Side-chain requirements for a nanobody against a DUF2577 family protein

The site studied on this DUF2577 family protein from Eubacteriales posed a problem of mixed chemistry. Its strands carried hydrophobic side chains beside charged ones, and its loops presented polar amides. A binder had to cover the nonpolar surface while leaving the neighbouring polar groups with either water or a suitable partner. All structures and binding outcomes described here were computed, not measured.

The target sequence was: MEDNPYSSFWQAIRQEIAEQRIPANVTGTVTSAAPLKIKMGNIELDQNDVKVNALLRGDDALRLGDTVLMTPRGDQQLFYVLCKVVGA

The starting binder, a nanobody (VHH) of 124 residues, was: QVQLVESGGGLVQAGGSLKVSCAASGRNTGFKTMAWFRQAPGKEREFVSGIYRDGGAKYADSVKGRFTISRDNTKNTVSLQMDSLKPEDTAVYYCAAFLLRLLDNWRVSDFSYWGQGTQVTVSS

A model of the two together, with the target as the first chain:
Amino acid sequence: MEDNPYSSFWQAIRQEIAEQRIPANVTGTVTSAAPLKIKMGNIELDQNDVKVNALLRGDDALRLGDTVLMTPRGDQQLFYVLCKVVGA
Amino acid sequence: QVQLVESGGGLVQAGGSLKVSCAASGRNTGFKTMAWFRQAPGKEREFVSGIYRDGGAKYADSVKGRFTISRDNTKNTVSLQMDSLKPEDTAVYYCAAFLLRLLDNWRVSDFSYWGQGTQVTVSS
């Protein structure tokens, strides 16, 4: 009988890795700066749906028309706004 | 686990009225977008009406002026009051929900949660 506690340990690690899906980065367009609204395809995100990189303030604050790069939380109920993106 | 359960379907004469309701149960039932779709035999599921958490409502052209959607966020229910019913309204009515706010063009593929449906039959 092979009751191996390390086998159970490795199964738990594999399950955790499988549940840590690499999030698909997405882009959105700022459609309102105050209150914050971001369009992501056919979805509108408001301030309660996002957490914004703390450095996006002052001269770097989100403005109407900005394109942003975001990463969804695993449950896709919250989106982390990482940075603005522009054409090169 | 979230469950959507429709109720209130039945048989009604043409010109009559019926109210169908959808109760969301389980945790995290604060859906920003909820909708009713219907499917008649041999046809594809089609949008009927939808409502945002703030009360903004949308209607398919075929039901405007006859159907009224409402929601009660404290009870996590959405209801569809159907007046001036026609035989063409005969279908299984499905409740659908999405966690975030959908913009226009609400399609079947946009919704993550579905009920099992309630039959509405309108006799001539």

Residues were numbered sequentially along each chain, without an antibody scheme. In the starting model, the binder's CDR3 loop supplied most of the interface. Phe98 lay against target Ile43, Leu99 against target Gln77, and Leu100 against target Ile43, Leu45 and Phe79, while the backbones of Arg101, Leu103 and Asp104 made hydrogen bonds to target Glu44 or Asn42. From CDR1, Lys32 formed salt bridges with target Asp46 and Asp49, and Asn28 hydrogen-bonded to target Gln77. Each step applied an edit to the best design so far, termed the incumbent.

Versus the starting design, the L103Y variant was predicted to be the weaker binder. Leu103 had rested against target Lys39, Asn42, Ile43 and Glu44. Tyrosine kept the backbone hydrogen bond to Asn42 but lost contact with Ile43 and Glu44, and binder Arg101 also lost its packing against Glu44. The larger, rigid ring probably fitted this surface less well.

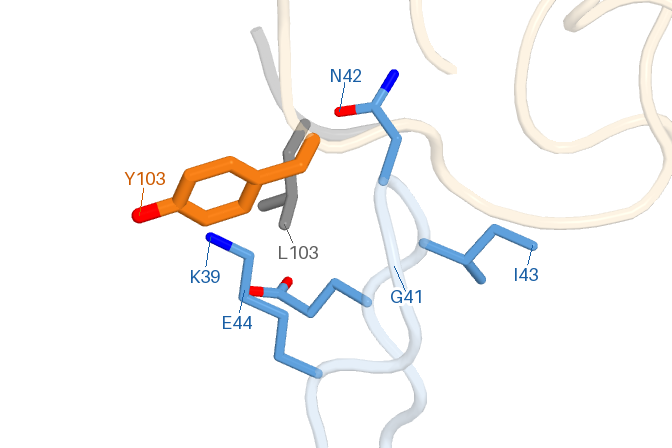
L103Y is shown with the old side chain in gray, the new one in orange, and target Lys39, Gly41, Asn42, Ile43 and Glu44 in blue. The close-ups each come from a single predicted structure, whose polar contacts are dashed; the text goes by what most predictions agree on, which may be fewer bonds.

The L102G edit was computed to be strongly unfavorable for binding. Leu102 had only grazed target Asn42 and Ile43, and glycine retained a marginal contact with Asn42. So small a change in contacts did not explain the large loss, although glycine may have made this stretch of CDR3 too flexible.

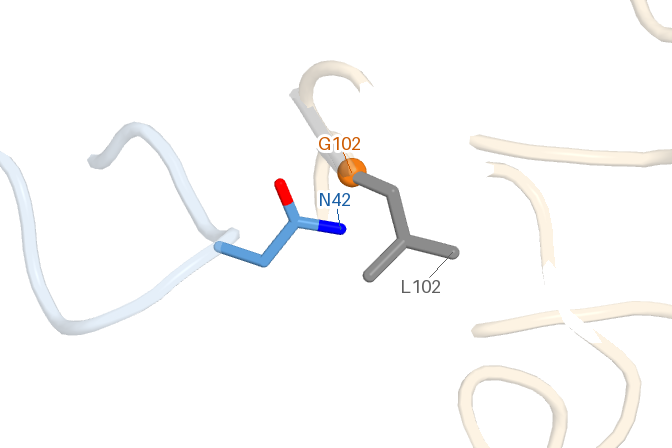
L102G is shown near target Asn42, with the old binder laid onto the new pose.

Once L100F was made, the modelled interaction with the target was strengthened, and this variant became the incumbent. Phenylalanine kept the leucine's contacts with target Ile43, Leu45 and Phe79 and extended to Asp49 and Gln77. Binder Asn28 also gained packing against Gln77. The broad aromatic ring appeared to cover the hydrophobic patch more fully, out to its polar rim.

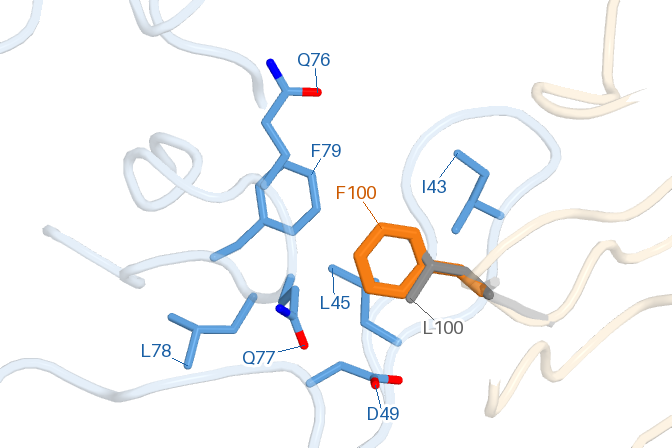
L100F is shown among target residues including Ile43, Leu45, Asp49, Gln77 and Phe79.

Against this new incumbent, the F100G variant was expected to bind far more weakly. Glycine removed the ring that had spanned target Ile43, Leu45, Asp49, Gln77 and Phe79. The variant could not be placed reliably on the target, so its contacts were unknown, but the result suggested that this side chain anchored the loop.

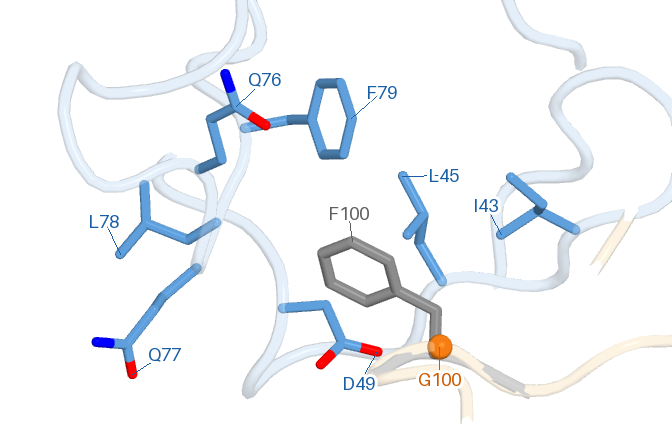
F100G is shown by target Ile43, Leu45, Asp49, Gln77 and Phe79, with the variant laid onto the earlier design's pose.

For L103N, the predicted effect on binding was unfavorable. Asparagine preserved the backbone hydrogen bond and packing with target Asn42, but gave up the leucine's contacts with Lys39, Ile43 and Glu44. A short polar amide was presumably a poor partner for isoleucine and for the hydrocarbon portions of the charged side chains.

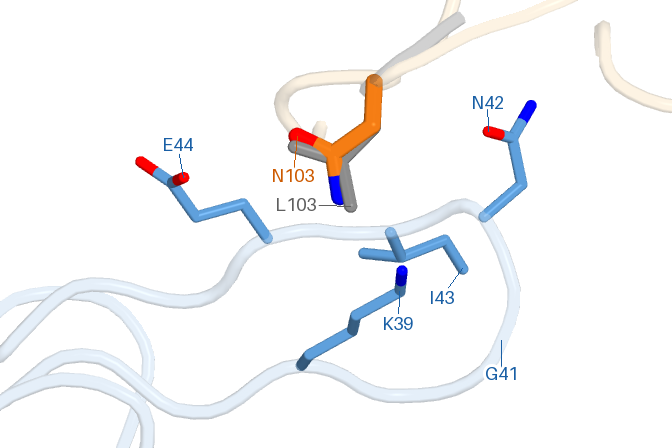
L103N is shown beside target Lys39, Asn42, Ile43 and Glu44.

With K32R in place, the computed interaction was undermined. In CDR1, Lys32 had bridged target Asp46 and Asp49, whereas arginine paired only with Asp49. The hydrogen bond from binder Asn28 to target Gln77 also disappeared. Since the charge was unchanged, the compact ammonium group of lysine probably suited the spacing of the carboxylates better than a flat guanidinium group.

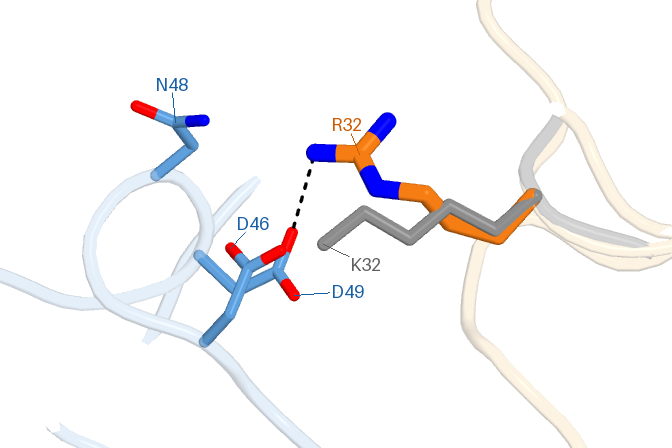
K32R is shown with target Asp46, Asn48 and Asp49, the old binder being laid onto the new pose.

Relative to the incumbent, the N28L variant was predicted to be about as good a binder, and it was not adopted. Asn28 had both touched and hydrogen-bonded to target Gln77, while leucine made no persistent contact. That polar interaction seemed to contribute little, as is common when water can satisfy the same groups.

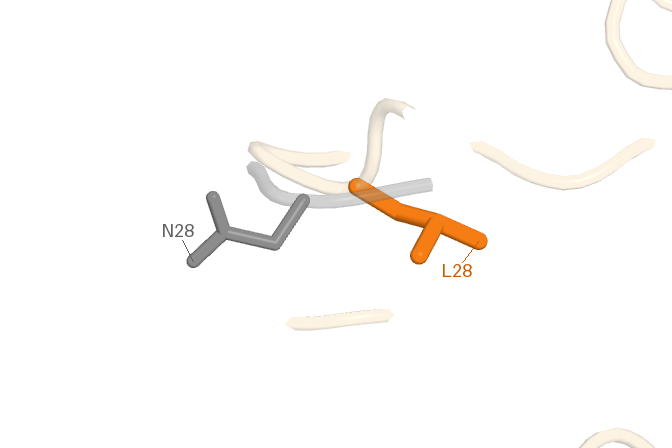
N28L is shown with the old binder laid onto the new pose and no target residue close enough to draw.

The next step, L103E, was unfavorable for predicted binding. Glutamate kept the backbone bond to target Asn42 and gained a salt bridge with Lys39, but it lost the contact with Ile43 and brought a negative charge close to Glu44. Repulsion and poorer nonpolar contact may together have outweighed the new ion pair.

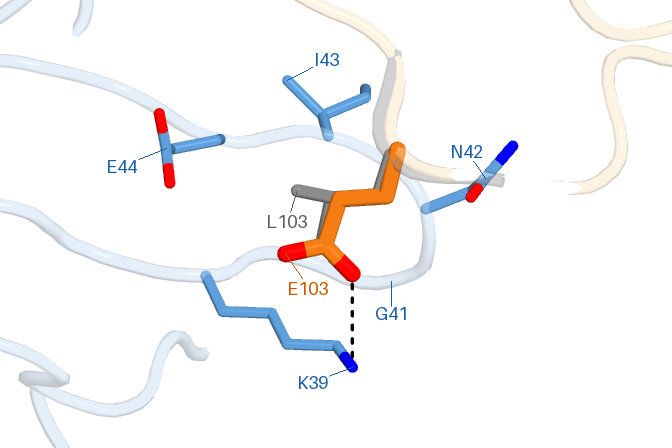
L103E is shown alongside target Lys39, Asn42, Ile43 and Glu44.

After L102V was made, the modelled interaction was weakened. Valine still brushed target Asn42 but lacked the leucine's faint contact with Ile43. These contacts offered little explanation. Because valine is also hydrophobic, its shorter reach or its branching next to the backbone may have mattered.

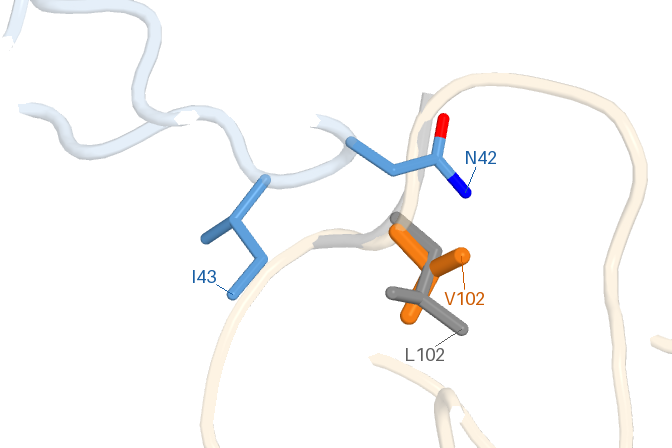
L102V is shown near target Asn42 and Ile43.

Compared with the incumbent, the N105D variant was expected to bind about equally well. Asn105, in CDR3, had made only glancing contact with target Asn42, and aspartate formed a backbone hydrogen bond to that residue. The added bond and charge brought no evident net benefit, and the edit was not carried forward.

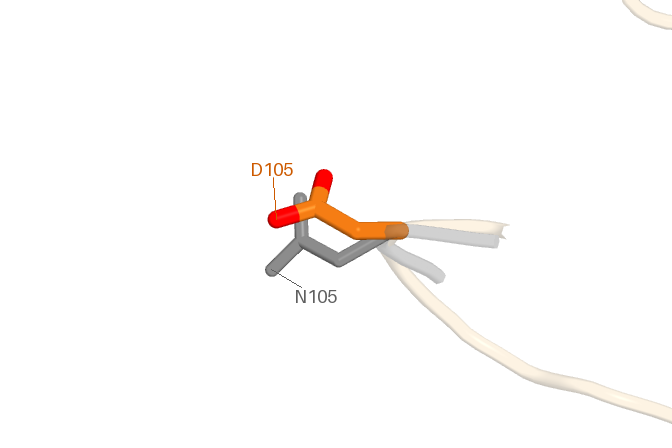
N105D is shown with the old binder laid onto the new pose, no target residue being near enough to draw.

The F100P edit had a strongly unfavorable effect on computed binding. Proline remained against target Ile43, Leu45 and Asp49 but no longer reached Gln77 or Phe79. Binder Arg101 also lost its salt bridge to target Glu44, and binder Asn28 its packing against Gln77. Besides covering less surface, proline may have constrained the backbone in a way that disturbed the adjacent residue.

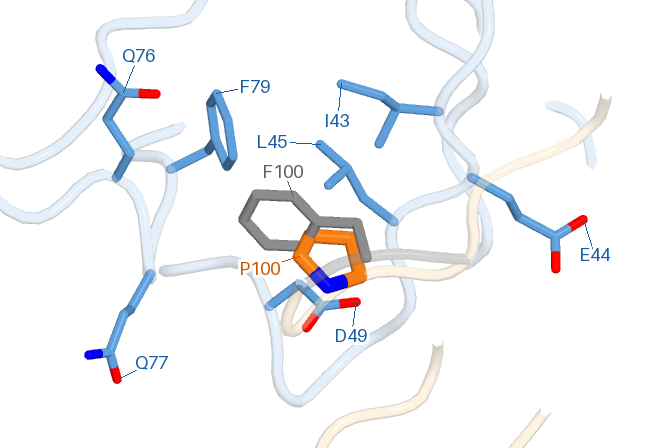
F100P is shown among target residues including Ile43, Glu44, Leu45, Asp49, Gln77 and Phe79.

Once L103G was introduced, the predicted interaction was undermined. Glycine kept the backbone pairing with target Asn42 and made further hydrogen bonding to it, but all of the leucine's packing against Lys39, Asn42, Ile43 and Glu44 was gone. Backbone bonds apparently could not replace the side chain.

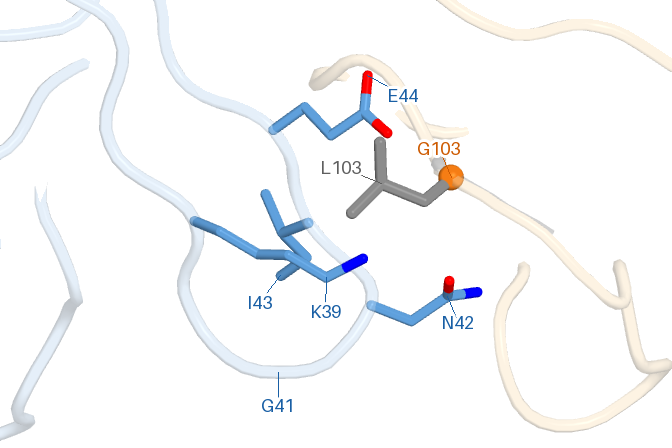
L103G is shown next to target Lys39, Asn42, Ile43 and Glu44.

Versus the incumbent, the N28V variant was modelled as a comparable binder, and asparagine was retained. Like leucine before it, valine gave up the hydrogen bond and packing with target Gln77 and found no stable contact of its own. This supported the inference that binder position 28 was peripheral.

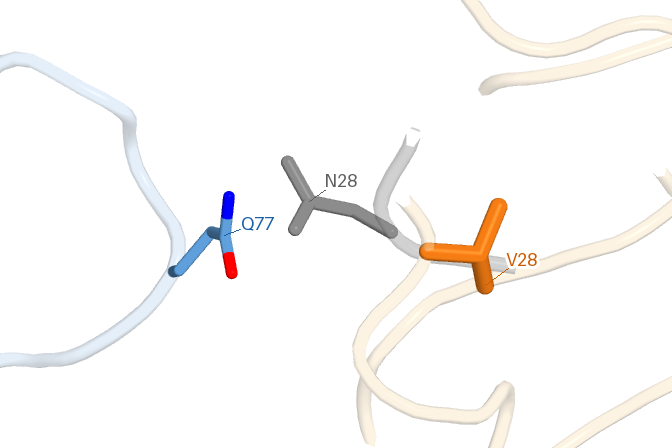
N28V is shown with target Gln77.

The R101K edit had no appreciable effect on predicted binding and was not kept. Lysine reproduced the arginine's backbone hydrogen bond, packing and salt bridge with target Glu44. In contrast to binder position 32, either long, positively charged side chain seemed able to serve here.

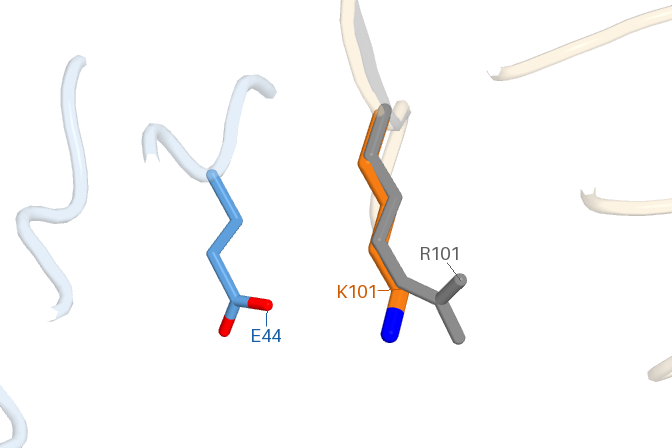
R101K is shown with target Glu44.

When L103Q was made, the computed interaction was weakened. Glutamine held the backbone bond to target Asn42 and lay against Asn42 and Glu44, but missed Lys39 and Ile43. Every replacement tried for Leu103 had lost the Ile43 contact, which suggested that the fit of leucine against this hydrophobic residue was part of its advantage.

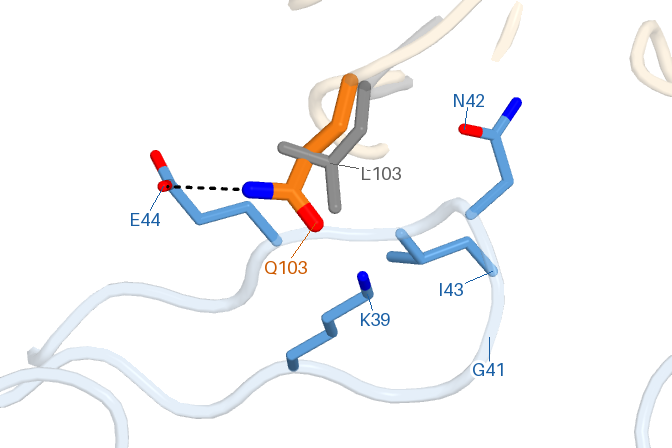
L103Q is shown beside target Lys39, Asn42, Ile43 and Glu44.

Against the incumbent, the L99T variant was predicted to be the stronger binder, and the edit was carried forward with L100F. Threonine lay against target Gln77 as leucine had, while binder Asn28 lost its hydrogen bond to that residue. The contacts therefore did not account for the gain. A smaller, more polar side chain may have suited the neighbouring amide or the conformation of CDR3.

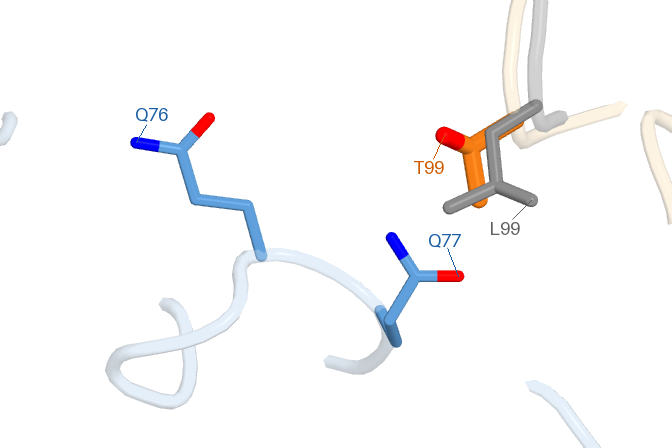
L99T is shown near target Gln76 and Gln77.

On this background, L102K was unfavorable for modelled binding. Where leucine had only skimmed target Asn42 and Ile43, lysine made fuller contact with Ile43, and binder Lys32 gained packing against target Asp49. The loss was not explained by these contacts, and may have reflected the cost of placing a charge in nonpolar surroundings.

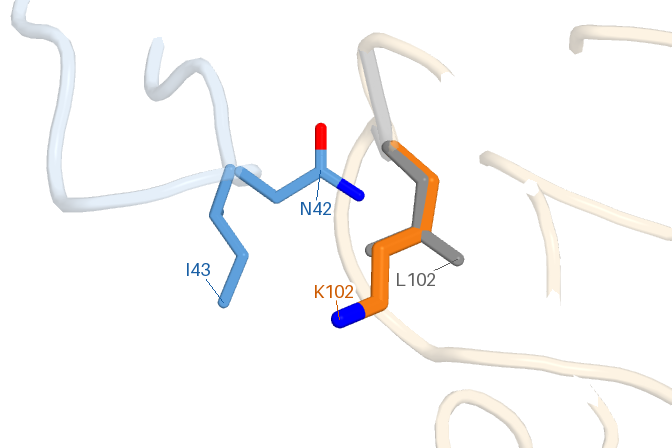
L102K is shown beside target Asn42 and Ile43.

Once L102E was made, the predicted interaction was severely undermined. Glutamate kept a slight contact with target Asn42 but none with Ile43, and binder Asp104 lost its backbone hydrogen bond to Asn42. Taken with the glycine, valine and lysine variants, this suggested that Leu102 helped to hold the loop in shape despite its limited contact with the target.

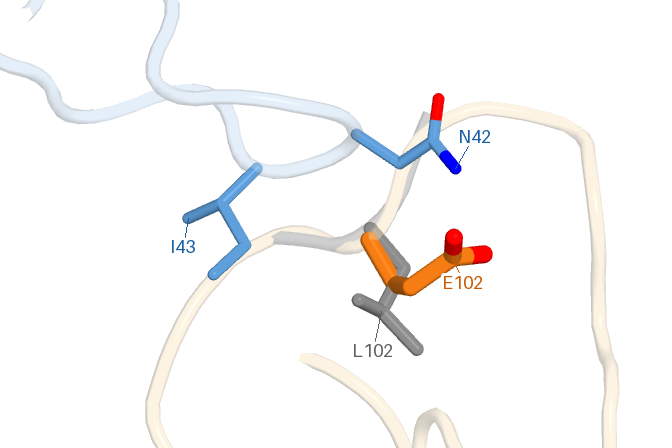
L102E is shown near target Asn42 and Ile43.

Relative to the incumbent, the F100L variant, which restored the starting residue, was expected to be the weaker binder. Phe100 had by then reached target Ile43, Leu45, Asp49, Gln77, Leu78 and Phe79. Leucine lost Gln77 and Leu78, and binder Asn28 no longer rested against Gln77. The advantage of phenylalanine thus persisted alongside Thr99, probably through its wider coverage.

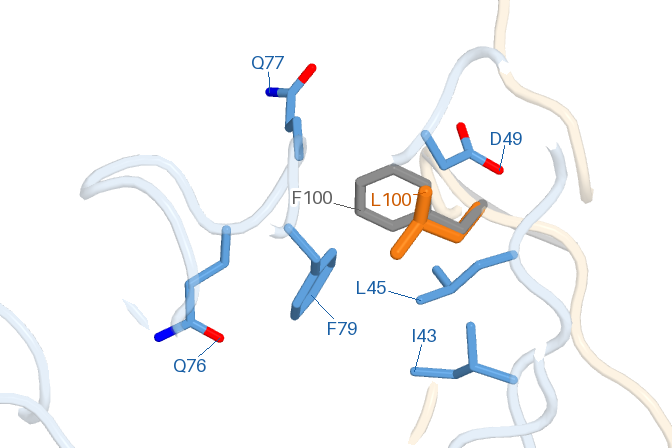
F100L is shown by target Ile43, Leu45, Asp49, Gln77 and Phe79, with the old binder laid onto the new pose.

The best design overall was L99T+L100F, which was predicted to bind better than the starting nanobody, with a confidently modelled interface. It retained the salt bridges of Lys32 and Arg101 and the backbone bonds of CDR3, and it also showed a hydrogen bond from binder Asp110 to target Asn42.

Its sequence was: QVQLVESGGGLVQAGGSLKVSCAASGRNTGFKTMAWFRQAPGKEREFVSGIYRDGGAKYADSVKGRFTISRDNTKNTVSLQMDSLKPEDTAVYYCAAFTFRLLDNWRVSDFSYWGQGTQVTVSS

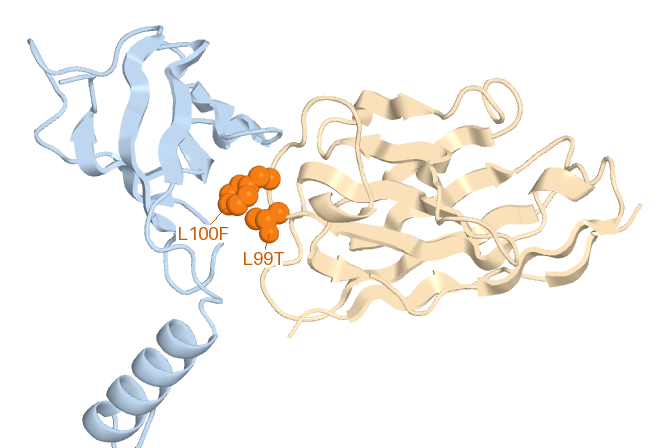
The whole final complex is shown with the target in pale blue, the binder in pale orange and the side chains changed by L99T+L100F as orange spheres.

Taken together, the predictions favored a CDR3 that paired its backbone with target Asn42 and Glu44 and placed well-fitted hydrophobic side chains alongside. Binder position 100 was best served by phenylalanine over target Ile43, Leu45 and Phe79, and position 103 by leucine across target Lys39, Asn42, Ile43 and Glu44. Leucine was also preferred at binder position 102, and threonine over leucine at 99, for reasons the contacts left open. Facing the target's acidic residues, lysine was favored at position 32, whereas lysine or arginine served at 101. Positions 28 and 105 tolerated the replacements tried.

The predictions argued most strongly against glycine or proline at binder position 100 and glycine or glutamate at 102. They also disfavored valine or lysine at 102, arginine at 32, and glycine, tyrosine, an amide or glutamate at 103, where even a new salt bridge or hydrogen bond did not make up for the loss of leucine.